# Nanobody design against a Hyphomicrobiales DNA-binding protein

Target, a DNA-binding protein from Hyphomicrobiales (possibly a single domain): MSETQKLLREIEEFVRVSPMSETTFGRKAVNDGKLVPRLRAGGSVTLEKAADIRRFIAANAATVAGHSPAVSANRDAEITGGAA

Starting nanobody (VHH), numbered sequentially along the chain: QVQLQESGGGLVQAGGSLRLSCAASGGTSSIKAVGWFRQAPGKEREFVAASRWDKGYTYYADSVRGRFTISRDNAKNTVYLEMNSLKPEDTAVYYCAADTDGGGSATDPEDYDFWGQGTQVTVSS

Co-folded model of the target and the binder:
């Protein structure tokens, strides 16, 4: 697995459970809201930006470590069934 | 457009419980995330709890984890914040907020489009 593929996998796992979207992740981590789509399309980042991305993930780890499954006020409403 | 109205605030003794409600109207099926924030006098507005219904996860500030629960009743278009084991430090105006675009962060107040007017919670010792 390439270094870029390893980084993309790290980003995707963090964003999956994170309160932020991929767009917000890119914007807050490296000022690039298109970061994740670009990496999926075969793009790359400098070593400096890769370090910034990993530093951002580490700084936000506590927030995602505290995530929990969504809770419905009644049992017939599930998050996977969507809104109303 | 989405409109939000909080209720359920009041005066309660330390160790007590309250359940806040956030009644939503107007375009409620478009809501992707709901958050609760609070502001105490002389302090900045702080994150309390949020749910990203599009991801199926909830998030809590460390200071409330295990004591507060955010939940949703789709039939009533209402989001709740159940607050247990209340402490004087929980005294604040509590605001609910809704995001309909899904492009931001659920813990960041700047990423919410719609806000309620707030409800006061006062916890006496």
């Amino acid at each position: 697995m390439s270094e870029t593929q390893k980084l993309l996998r790290e980003i995707e796992e963090f964003v999956r459970v994170s309160p932020m979207s991929e767009t917000t992740f890119g914007r807050k981590a490296v000022n690039d809201g298109k970061l994740v789509p670009r990496l999926r399309a075969g793009g790359s980042v400098t070593l400096e930006k890769a370090a910034d991305i990993r530093r951002f993930i580490a700084a936000n780890a506590a927030t995602v470590a505290g995530h929990s499954p969504a809770v419905s006020a009644n049992r017939d409403a599930e998050i996977t069934g969507g809104a109303a | 457009q989405v409109q939000l109205q909080e209720s359920g605030g009041g005066l309660v003794q330390a160790g007590g419980s309250l359940r806040l409600s956030c009644a939503a109207s107007g375009g409620t099926s478009s809501i992707k995330a709901v958050g609760w924030f609070r502001q105490a006098p002389g302090k900045e507005r702080e994150f309390v709890a949020a749910s990203r219904w599009d991801k199926g996860y909830t998030y809590y500030a460390d200071s409330v984890r295990g004591r507060f629960t955010i939940s949703r009743d789709n039939a009533k278009n209402t989001v709740y914040l159940e607050m247990n084991s209340l402490k004087p430090e929980d005294t604040a105006v509590y605001y609910c907020a809704a995001d309909t675009d899904g492009g931001g962060s659920a813990t960041d107040p700047e990423d919410y489009d719609f806000w309620g007017q707030g409800t006061q919670v006062t916890v006496s010792s």

All structures and outcomes here came from computational prediction, not from an assay.

## Step 1: Y59W

Predicted binding of the Y59W variant, changed in CDR2, showed a gain over the starting design. With Tyr59, the nanobody had no reliable placement on the target. Trp59 hydrogen-bonded to the backbone of target Val17 and lay against target Val17, Ser18, Pro19, Thr63 and His67. The broad indole ring probably provided an anchor by combining a large packing surface with a hydrogen-bond donor. This variant became the current lead.

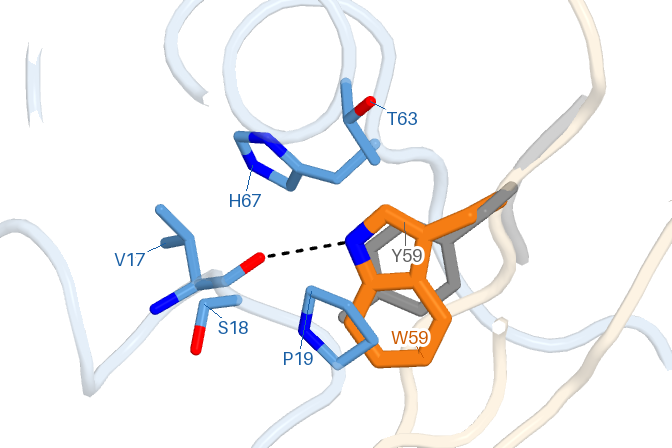
Y59W beside target Val17, Ser18, Pro19, Thr63 and His67, with the old side chain gray, the new one orange and target residues blue. These views use one predicted model apiece and draw its polar contacts as dashes; the text goes by what most predictions agree on, which may be fewer bonds.

## Step 2: R52V and Y57E

Computed affinity after the CDR2 swaps R52V and Y57E turned out far lower, and no dependable binding mode remained. Binder Arg52 had rested on target Pro19 and hydrogen-bonded to its backbone, while binder Tyr57 had covered target Val17 and His67. Valine has no side-chain donor and glutamate has no ring, so either swap could have been responsible. Both were dropped.

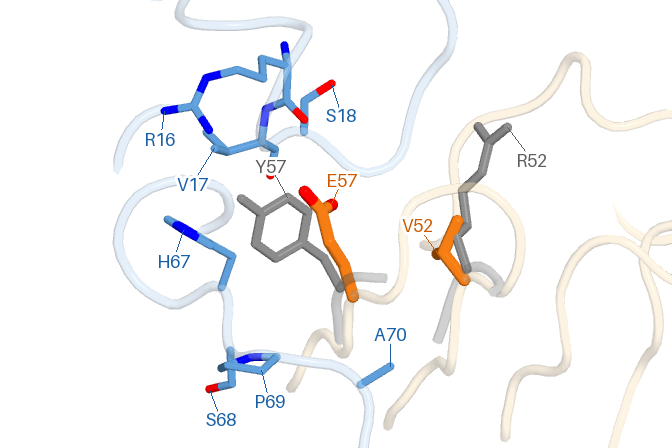
Y57E and R52V, overlaid on the earlier pose, with target Arg16 to Pro19 and His67 to Ala70.

## Step 3: T58P

T58P in CDR2 likely made the nanobody a much looser binder than the current lead, with its position on the target now uncertain. Binder Thr58 had formed a main-chain hydrogen bond with target Ser68. Proline lacks an amide hydrogen and restricts the backbone, which plausibly disrupted that pairing. Thr58 stayed.

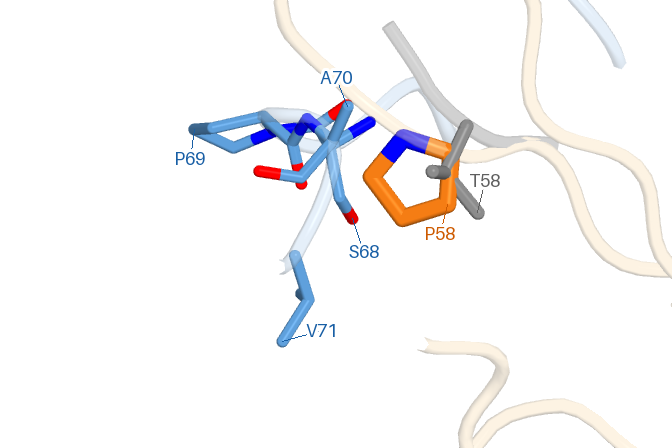
T58P, overlaid on the earlier pose, with target Ser68, Pro69, Ala70 and Val71.

## Step 4: Y57W and T58S

Applied together in CDR2, Y57W and T58S were predicted to be beneficial for binding. Binder Trp57 kept the tyrosine's contacts with target Val17 and His67, extended onto Ser68 and Pro69, and hydrogen-bonded to the backbone of Arg16. Binder Ser58 preserved the main-chain bond to target Ser68. The added contacts pointed toward the larger ring, although neither swap was tested alone. Both entered the current lead.

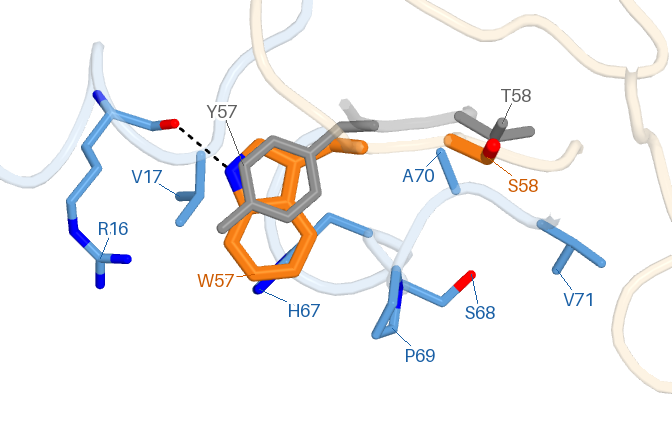
Y57W and T58S with target Arg16, Val17 and His67 to Val71.

## Step 5: G56S

For G56S in CDR2, the binding prediction was a loss relative to the current lead. Binder Ser56 retained the glycine's backbone bond to target Ala70. New contacts even appeared, from binder Tyr60, Thr69 and Thr107 to target Gly66, Val71 and Thr63, respectively. The contacts did not explain the loss, though the loop may favor a shape that glycine adopts more easily. Gly56 was kept.

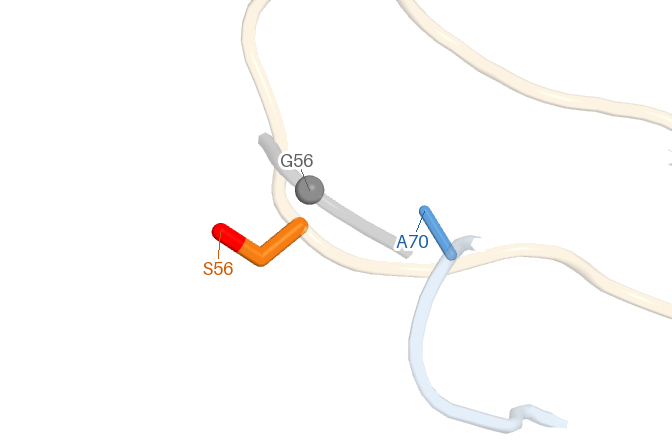
G56S next to target Ala70.

## Step 6: W59V and G104S

Modelled affinity following W59V in CDR2 and G104S in CDR3 came out far lower, without a credible docked arrangement. Binder Gly104 had bonded through its backbone to target Thr24. At binder position 59, valine could neither span the surface from target Val17 to His67 nor replace the indole's hydrogen bond. That was a plausible cause given step 1, but the serine may have contributed. Neither swap was kept.

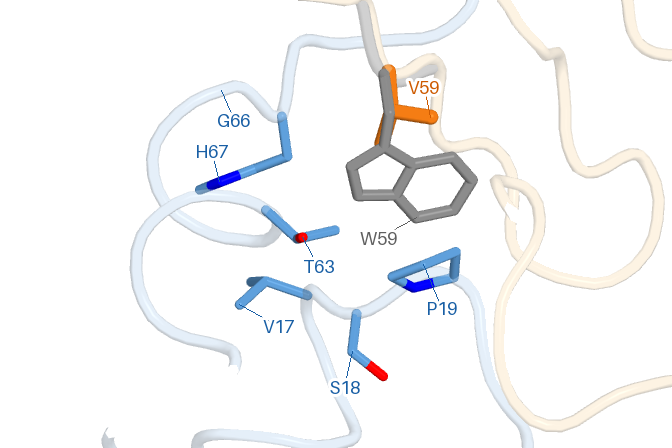
W59V, overlaid on the earlier pose, with target Val17, Ser18, Pro19, Thr63, Gly66 and His67.

## Step 7: S105F

S105F in CDR3 was expected to give a much looser binder, and the complex could no longer be modelled with confidence. Binder Ser105 had sat against target Met20. Phenylalanine can pack well on methionine, but here a rigid, nonpolar ring may have been a poor match for a site bordered by target Thr24 and Lys28. The current lead was unchanged.

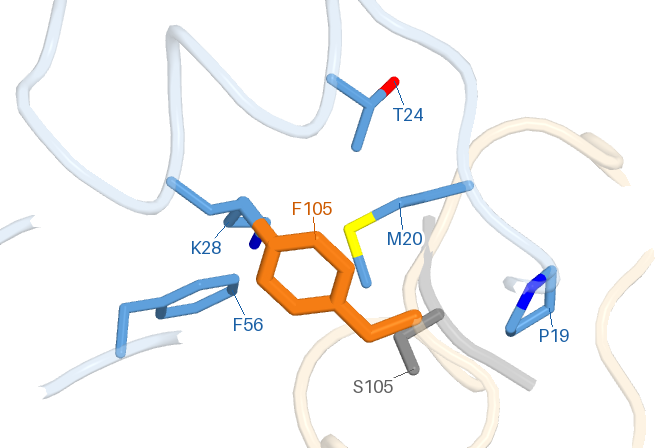
S105F with target Pro19, Met20, Thr24, Lys28 and Phe56.

## Step 8: R52Q and D111K

The combination of R52Q in CDR2 and D111K in CDR3 was predicted to be severely detrimental to binding, leaving no settled pose. Glutamine is shorter than the arginine that had reached target Pro19, and it is uncharged. Binder Asp111 had formed a salt bridge with target Lys28, so lysine put a positive charge where a negative one had been paired. The two effects could not be separated, and both swaps were discarded.

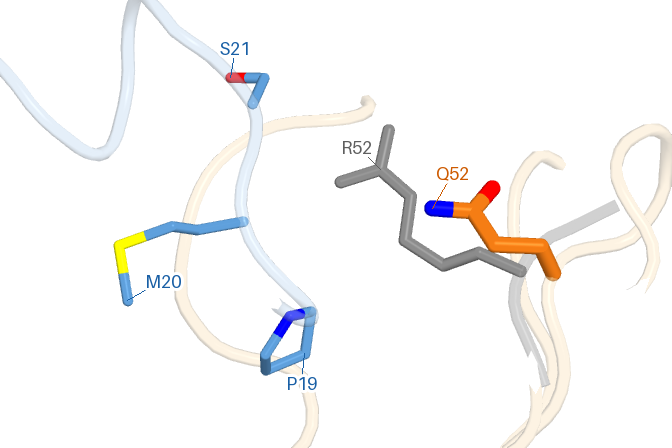
R52Q, overlaid on the earlier pose, with target Pro19, Met20 and Ser21.

## Step 9: K55N and G56Y

With K55N and G56Y in CDR2, computed binding showed a large loss against the current lead, and the nanobody had no clear placement. Binder Lys55 had hydrogen-bonded to the backbone of target Val15, Ser18 and Met20, where a helix gives way to a loop. Carbonyls at a helix end suit a positive amine, which asparagine lacks. Tyrosine also added bulk where binder Gly56 had paired with target Ala70. Either could have mattered, and neither was kept.

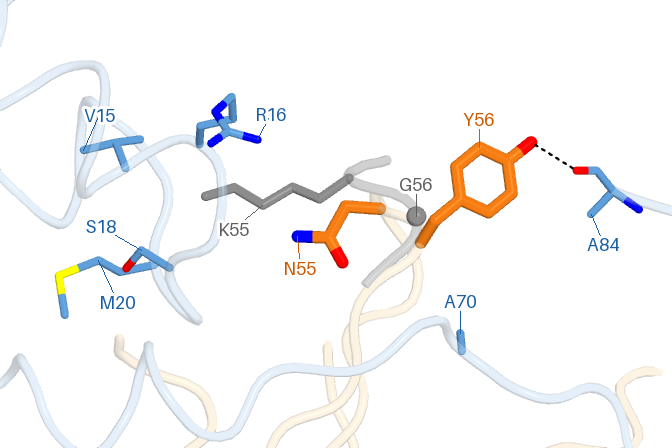
G56Y and K55N with target Val15, Arg16, Ser18, Met20, Ala70 and Ala84.

## Step 10: G56Y and G104T

Predicted affinity after G56Y in CDR2 and G104T in CDR3 turned out far lower, again with no trustworthy pose. Both binder glycines had used their backbones, Gly56 to bond to target Ala70 and Gly104 to target Thr24. Adding side chains may have crowded these contacts or reshaped the loops, but the pair could not show which position was at fault. Both glycines stayed.

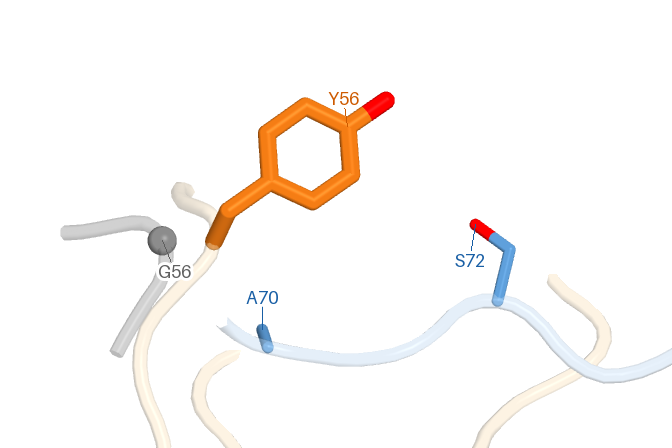
G56Y, overlaid on the earlier pose, with target Ala70 and Ser72.

## Step 11: K55S

K55S in CDR2 likely made a looser binder than the current lead, according to the prediction. Binder Ser55 only grazed target Ala70, and the bonds to target Val15, Ser18 and Met20 were gone. Binder Ala106 also stopped packing against target Pro19, and new contacts from binder Tyr60 and Arg65 around target Gly66 did not compensate. This single swap suggested that the lysine's reach and charge mattered, and Lys55 was retained.

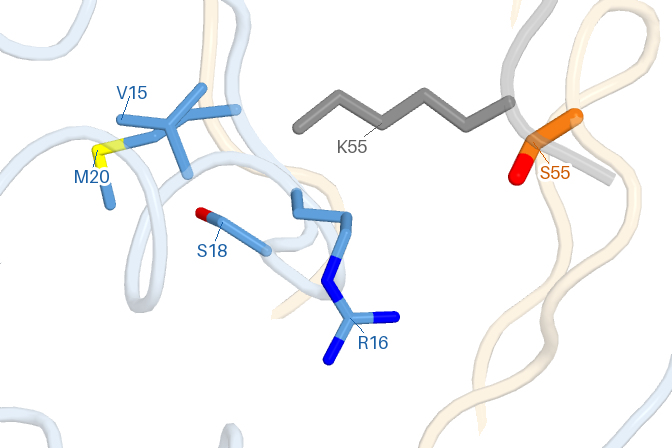
K55S with target Val15, Arg16, Ser18 and Met20.

## Step 12: W59Y

Applied to the current lead, the CDR2 reversion W59Y was predicted to be strongly detrimental to binding. Binder Tyr59 touched the same target residues as the tryptophan and added a hydrogen bond to the backbone of target Ser18. However, binder Trp57 lost its packing on target Val17, and binder Ala106 and Thr107 lost contacts with target Pro19, while a few contacts formed elsewhere. The smaller ring may have seated both loops differently, though the contacts hardly accounted for so large a drop. Trp59 stayed.

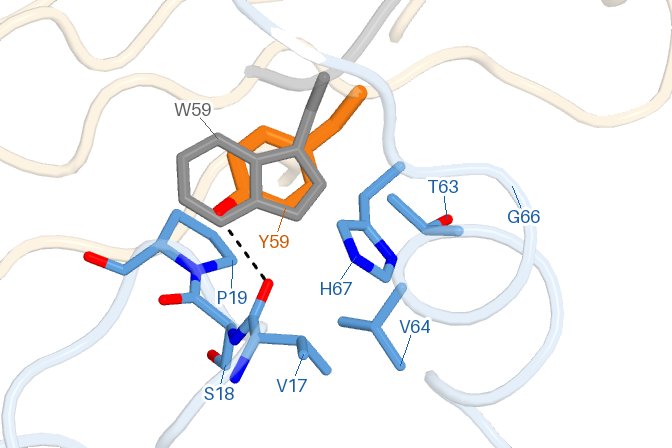
W59Y with target Val17, Ser18, Pro19, Thr63, Val64, Gly66 and His67.

## Step 13: W57Y and G104L

The variant carrying W57Y in CDR2 and G104L in CDR3 showed a large loss in predicted binding, and its docking became uncertain. The first swap removed the indole that had bonded to target Arg16 and reached Ser68 and Pro69. The second put a bulky side chain on the binder residue whose backbone had bonded to target Thr24. Tyr57 had supported a pose before step 4, so its return was not an obvious explanation by itself. Both swaps were set aside.

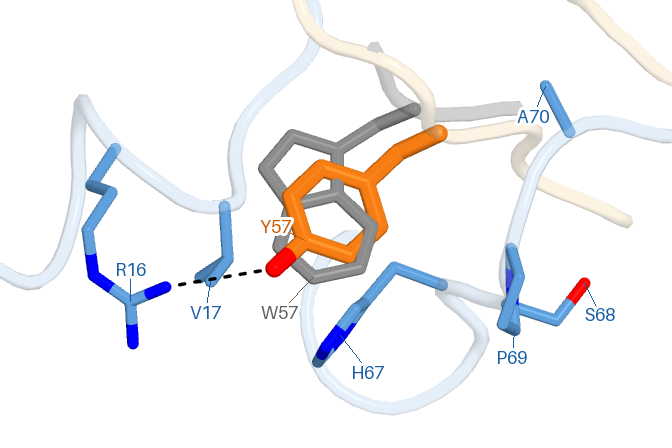
W57Y with target Arg16, Val17 and His67 to Ala70.

## Step 14: G103E

Computed affinity following G103E in CDR3 turned out higher. Binder Gly103 had bonded through its backbone to target Thr24 and Arg27. Glu103 kept the Thr24 bond, gave up the one to Arg27 and added a side-chain hydrogen bond to target Ser21. Binder Ala106 lost its packing on target Pro19. A carboxylate probably suited this hydroxyl-rich patch at the start of a target helix, and Glu103 joined the current lead.

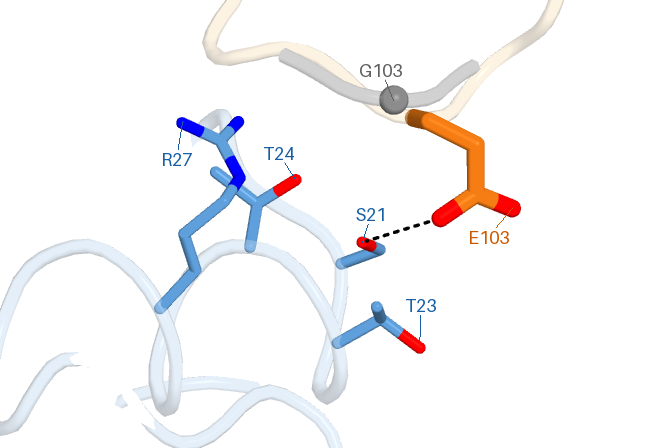
G103E with target Ser21, Thr23, Thr24 and Arg27.

## Step 15: S105D and T107I

S105D and T107I, both in CDR3, likely made a tighter binder in the model. Binder Asp105 stayed against target Met20 and added a salt bridge to target Lys28. Binder Ile107 rested on target Pro19 as threonine had, but with a more hydrophobic side chain. Binder Glu103 now bonded to target Thr23 through its side chain and to Ser21 through its backbone, and framework Arg65 bonded to the backbone of target Gly66. Charge pairing and packing could both have helped, and both swaps were carried forward.

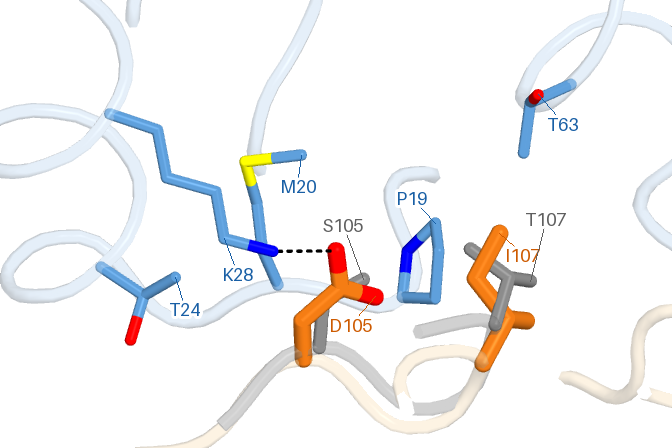
S105D and T107I with target Pro19, Met20, Thr24, Lys28 and Thr63.

## Step 16: D105E

In CDR3, D105E was predicted to be detrimental to binding. Binder Glu105 kept the contacts with target Met20 and Lys28 and also touched target Pro19. Binder Glu103 regained its side-chain bond to target Ser21, but binder Gly104 lost its main-chain bond to that residue. With the charge unchanged, the extra length may have nudged the loop out of its preferred position. Asp105 stayed.

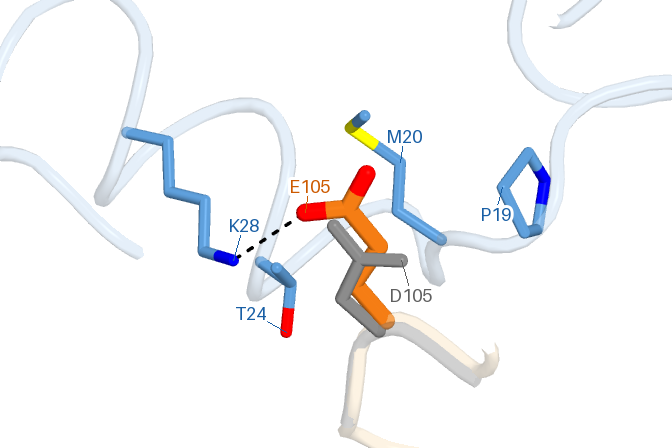
D105E with target Pro19, Met20, Thr24 and Lys28.

## Step 17: I107M

For I107M in CDR3, predicted binding was roughly at parity with the current lead. Binder Met107 covered target Pro19 as isoleucine had and also reached target Thr63, while binder Trp53 gained contact with target Ala70 and Val71. Either hydrophobic side chain seemed adequate, and the additional contacts brought no clear benefit. Ile107 was retained.

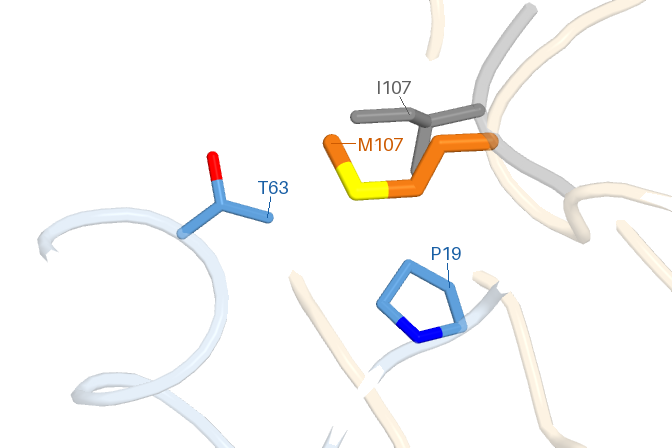
I107M with target Pro19 and Thr63.

## Step 18: D105Y

Modelled affinity after D105Y in CDR3 came out far lower. Binder Tyr105 lay against target Pro19, Met20, Thr24 and Lys28 and hydrogen-bonded to target Asn60. The salt bridge to Lys28 was lost, as was the bond from binder Trp57 to target Arg16. Taken with the phenylalanine and glutamate results, this suggested that a compact side chain, preferably acidic, mattered more here than broad contact. The swap was dropped.

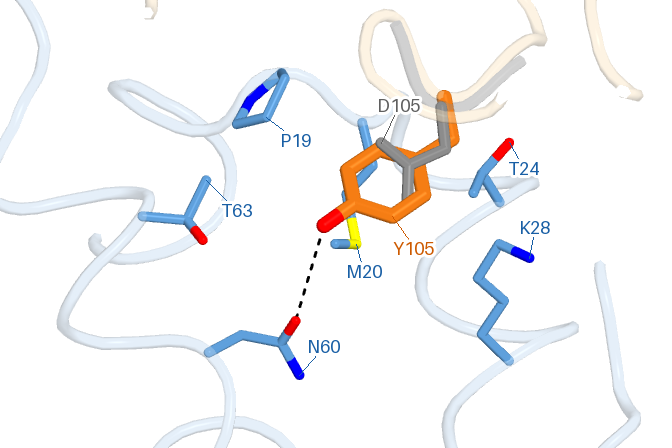
D105Y with target Pro19, Met20, Thr24, Lys28, Asn60 and Thr63.

## Step 19: R52A and G104L

R52A in CDR2 with G104L in CDR3 was expected to give a looser binder than the current lead. Binder Ala52 made no lasting contact, forfeiting the arginine's hold on target Pro19. Binder Leu104 kept the main-chain bond to target Ser21 and added a backbone bond to target Thr24. Binder Glu103 lost its backbone bonds to both residues, though its side chain reached Ser21. Leucine could thus fit at position 104 in this background, but the loss could not be assigned to either swap. Neither was kept.

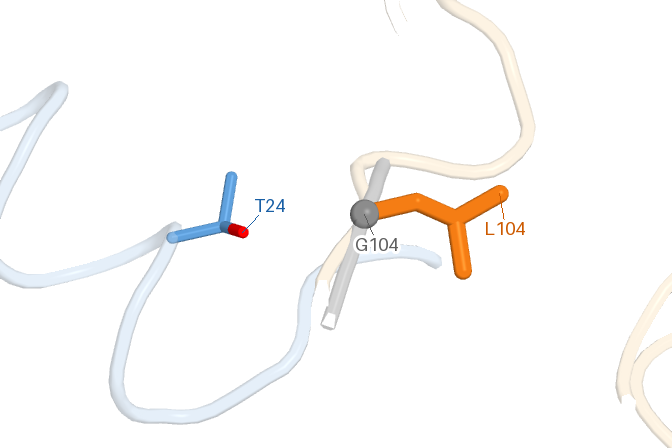
G104L next to target Thr24.

## Final design

The best design overall came from step 15 and carried Y57W, T58S, Y59W, G103E, S105D and T107I. It was predicted to bind far better than the starting nanobody, with a confidently modelled interface.

Final sequence: QVQLQESGGGLVQAGGSLRLSCAASGGTSSIKAVGWFRQAPGKEREFVAASRWDKGWSWYADSVRGRFTISRDNAKNTVYLEMNSLKPEDTAVYYCAADTDGEGDAIDPEDYDFWGQGTQVTVSS

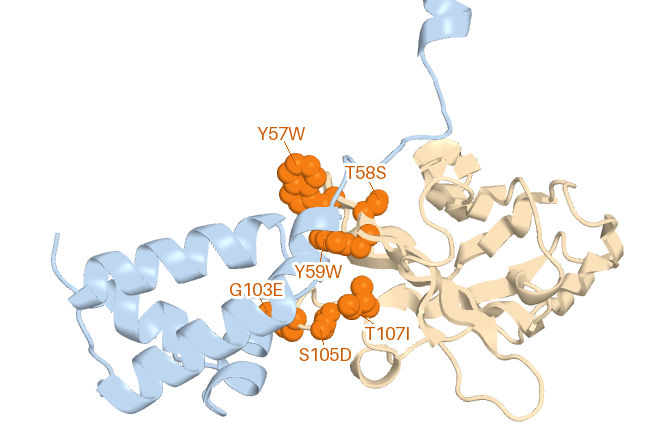
The whole final complex, with the target pale blue, the binder pale orange and side chains that differ from the start as orange spheres.

## What the target wants from a binder

The predictions favored large aromatic side chains in CDR2, set against target Val17 to Pro19 and His67 to Pro69. Binder Trp59 had the clearest support, since tyrosine was worse in both directions of that swap, while Trp57 arrived as part of a pair. Long, positive donors suited the nearby target backbone: binder Lys55 at Val15, Ser18 and Met20, and binder Arg52 at Pro19, although Arg52 was never changed alone.

Main-chain pairing held the target loop from Ser68 to Ala73, through binder Gly56, Ser58 and framework Arg72. Glycine was favored at position 56, and serine or threonine over proline at 58. Framework Arg65, Ser71 and Tyr80 added contacts with target Gly66, Val71 and Ala73, respectively.

In CDR3, the predictions favored acidic side chains. Binder Glu103 met target Thr23, Asp105 and Asp108 paired with target Lys28, and Asp111 paired with target Arg27. Binder Gly104 and Ala106 bonded through their backbones to target Ser21 and Pro19, and either isoleucine or methionine at binder position 107 could cover Pro19.

The predictions disfavored a smaller residue at binder position 59, a shorter one at 55, and an aromatic or longer acidic one at 105. Replacing Gly104 and reversing the charge at 111 appeared only in losing pairs, so those warnings were less certain. Extra contacts alone did not reliably improve predicted binding.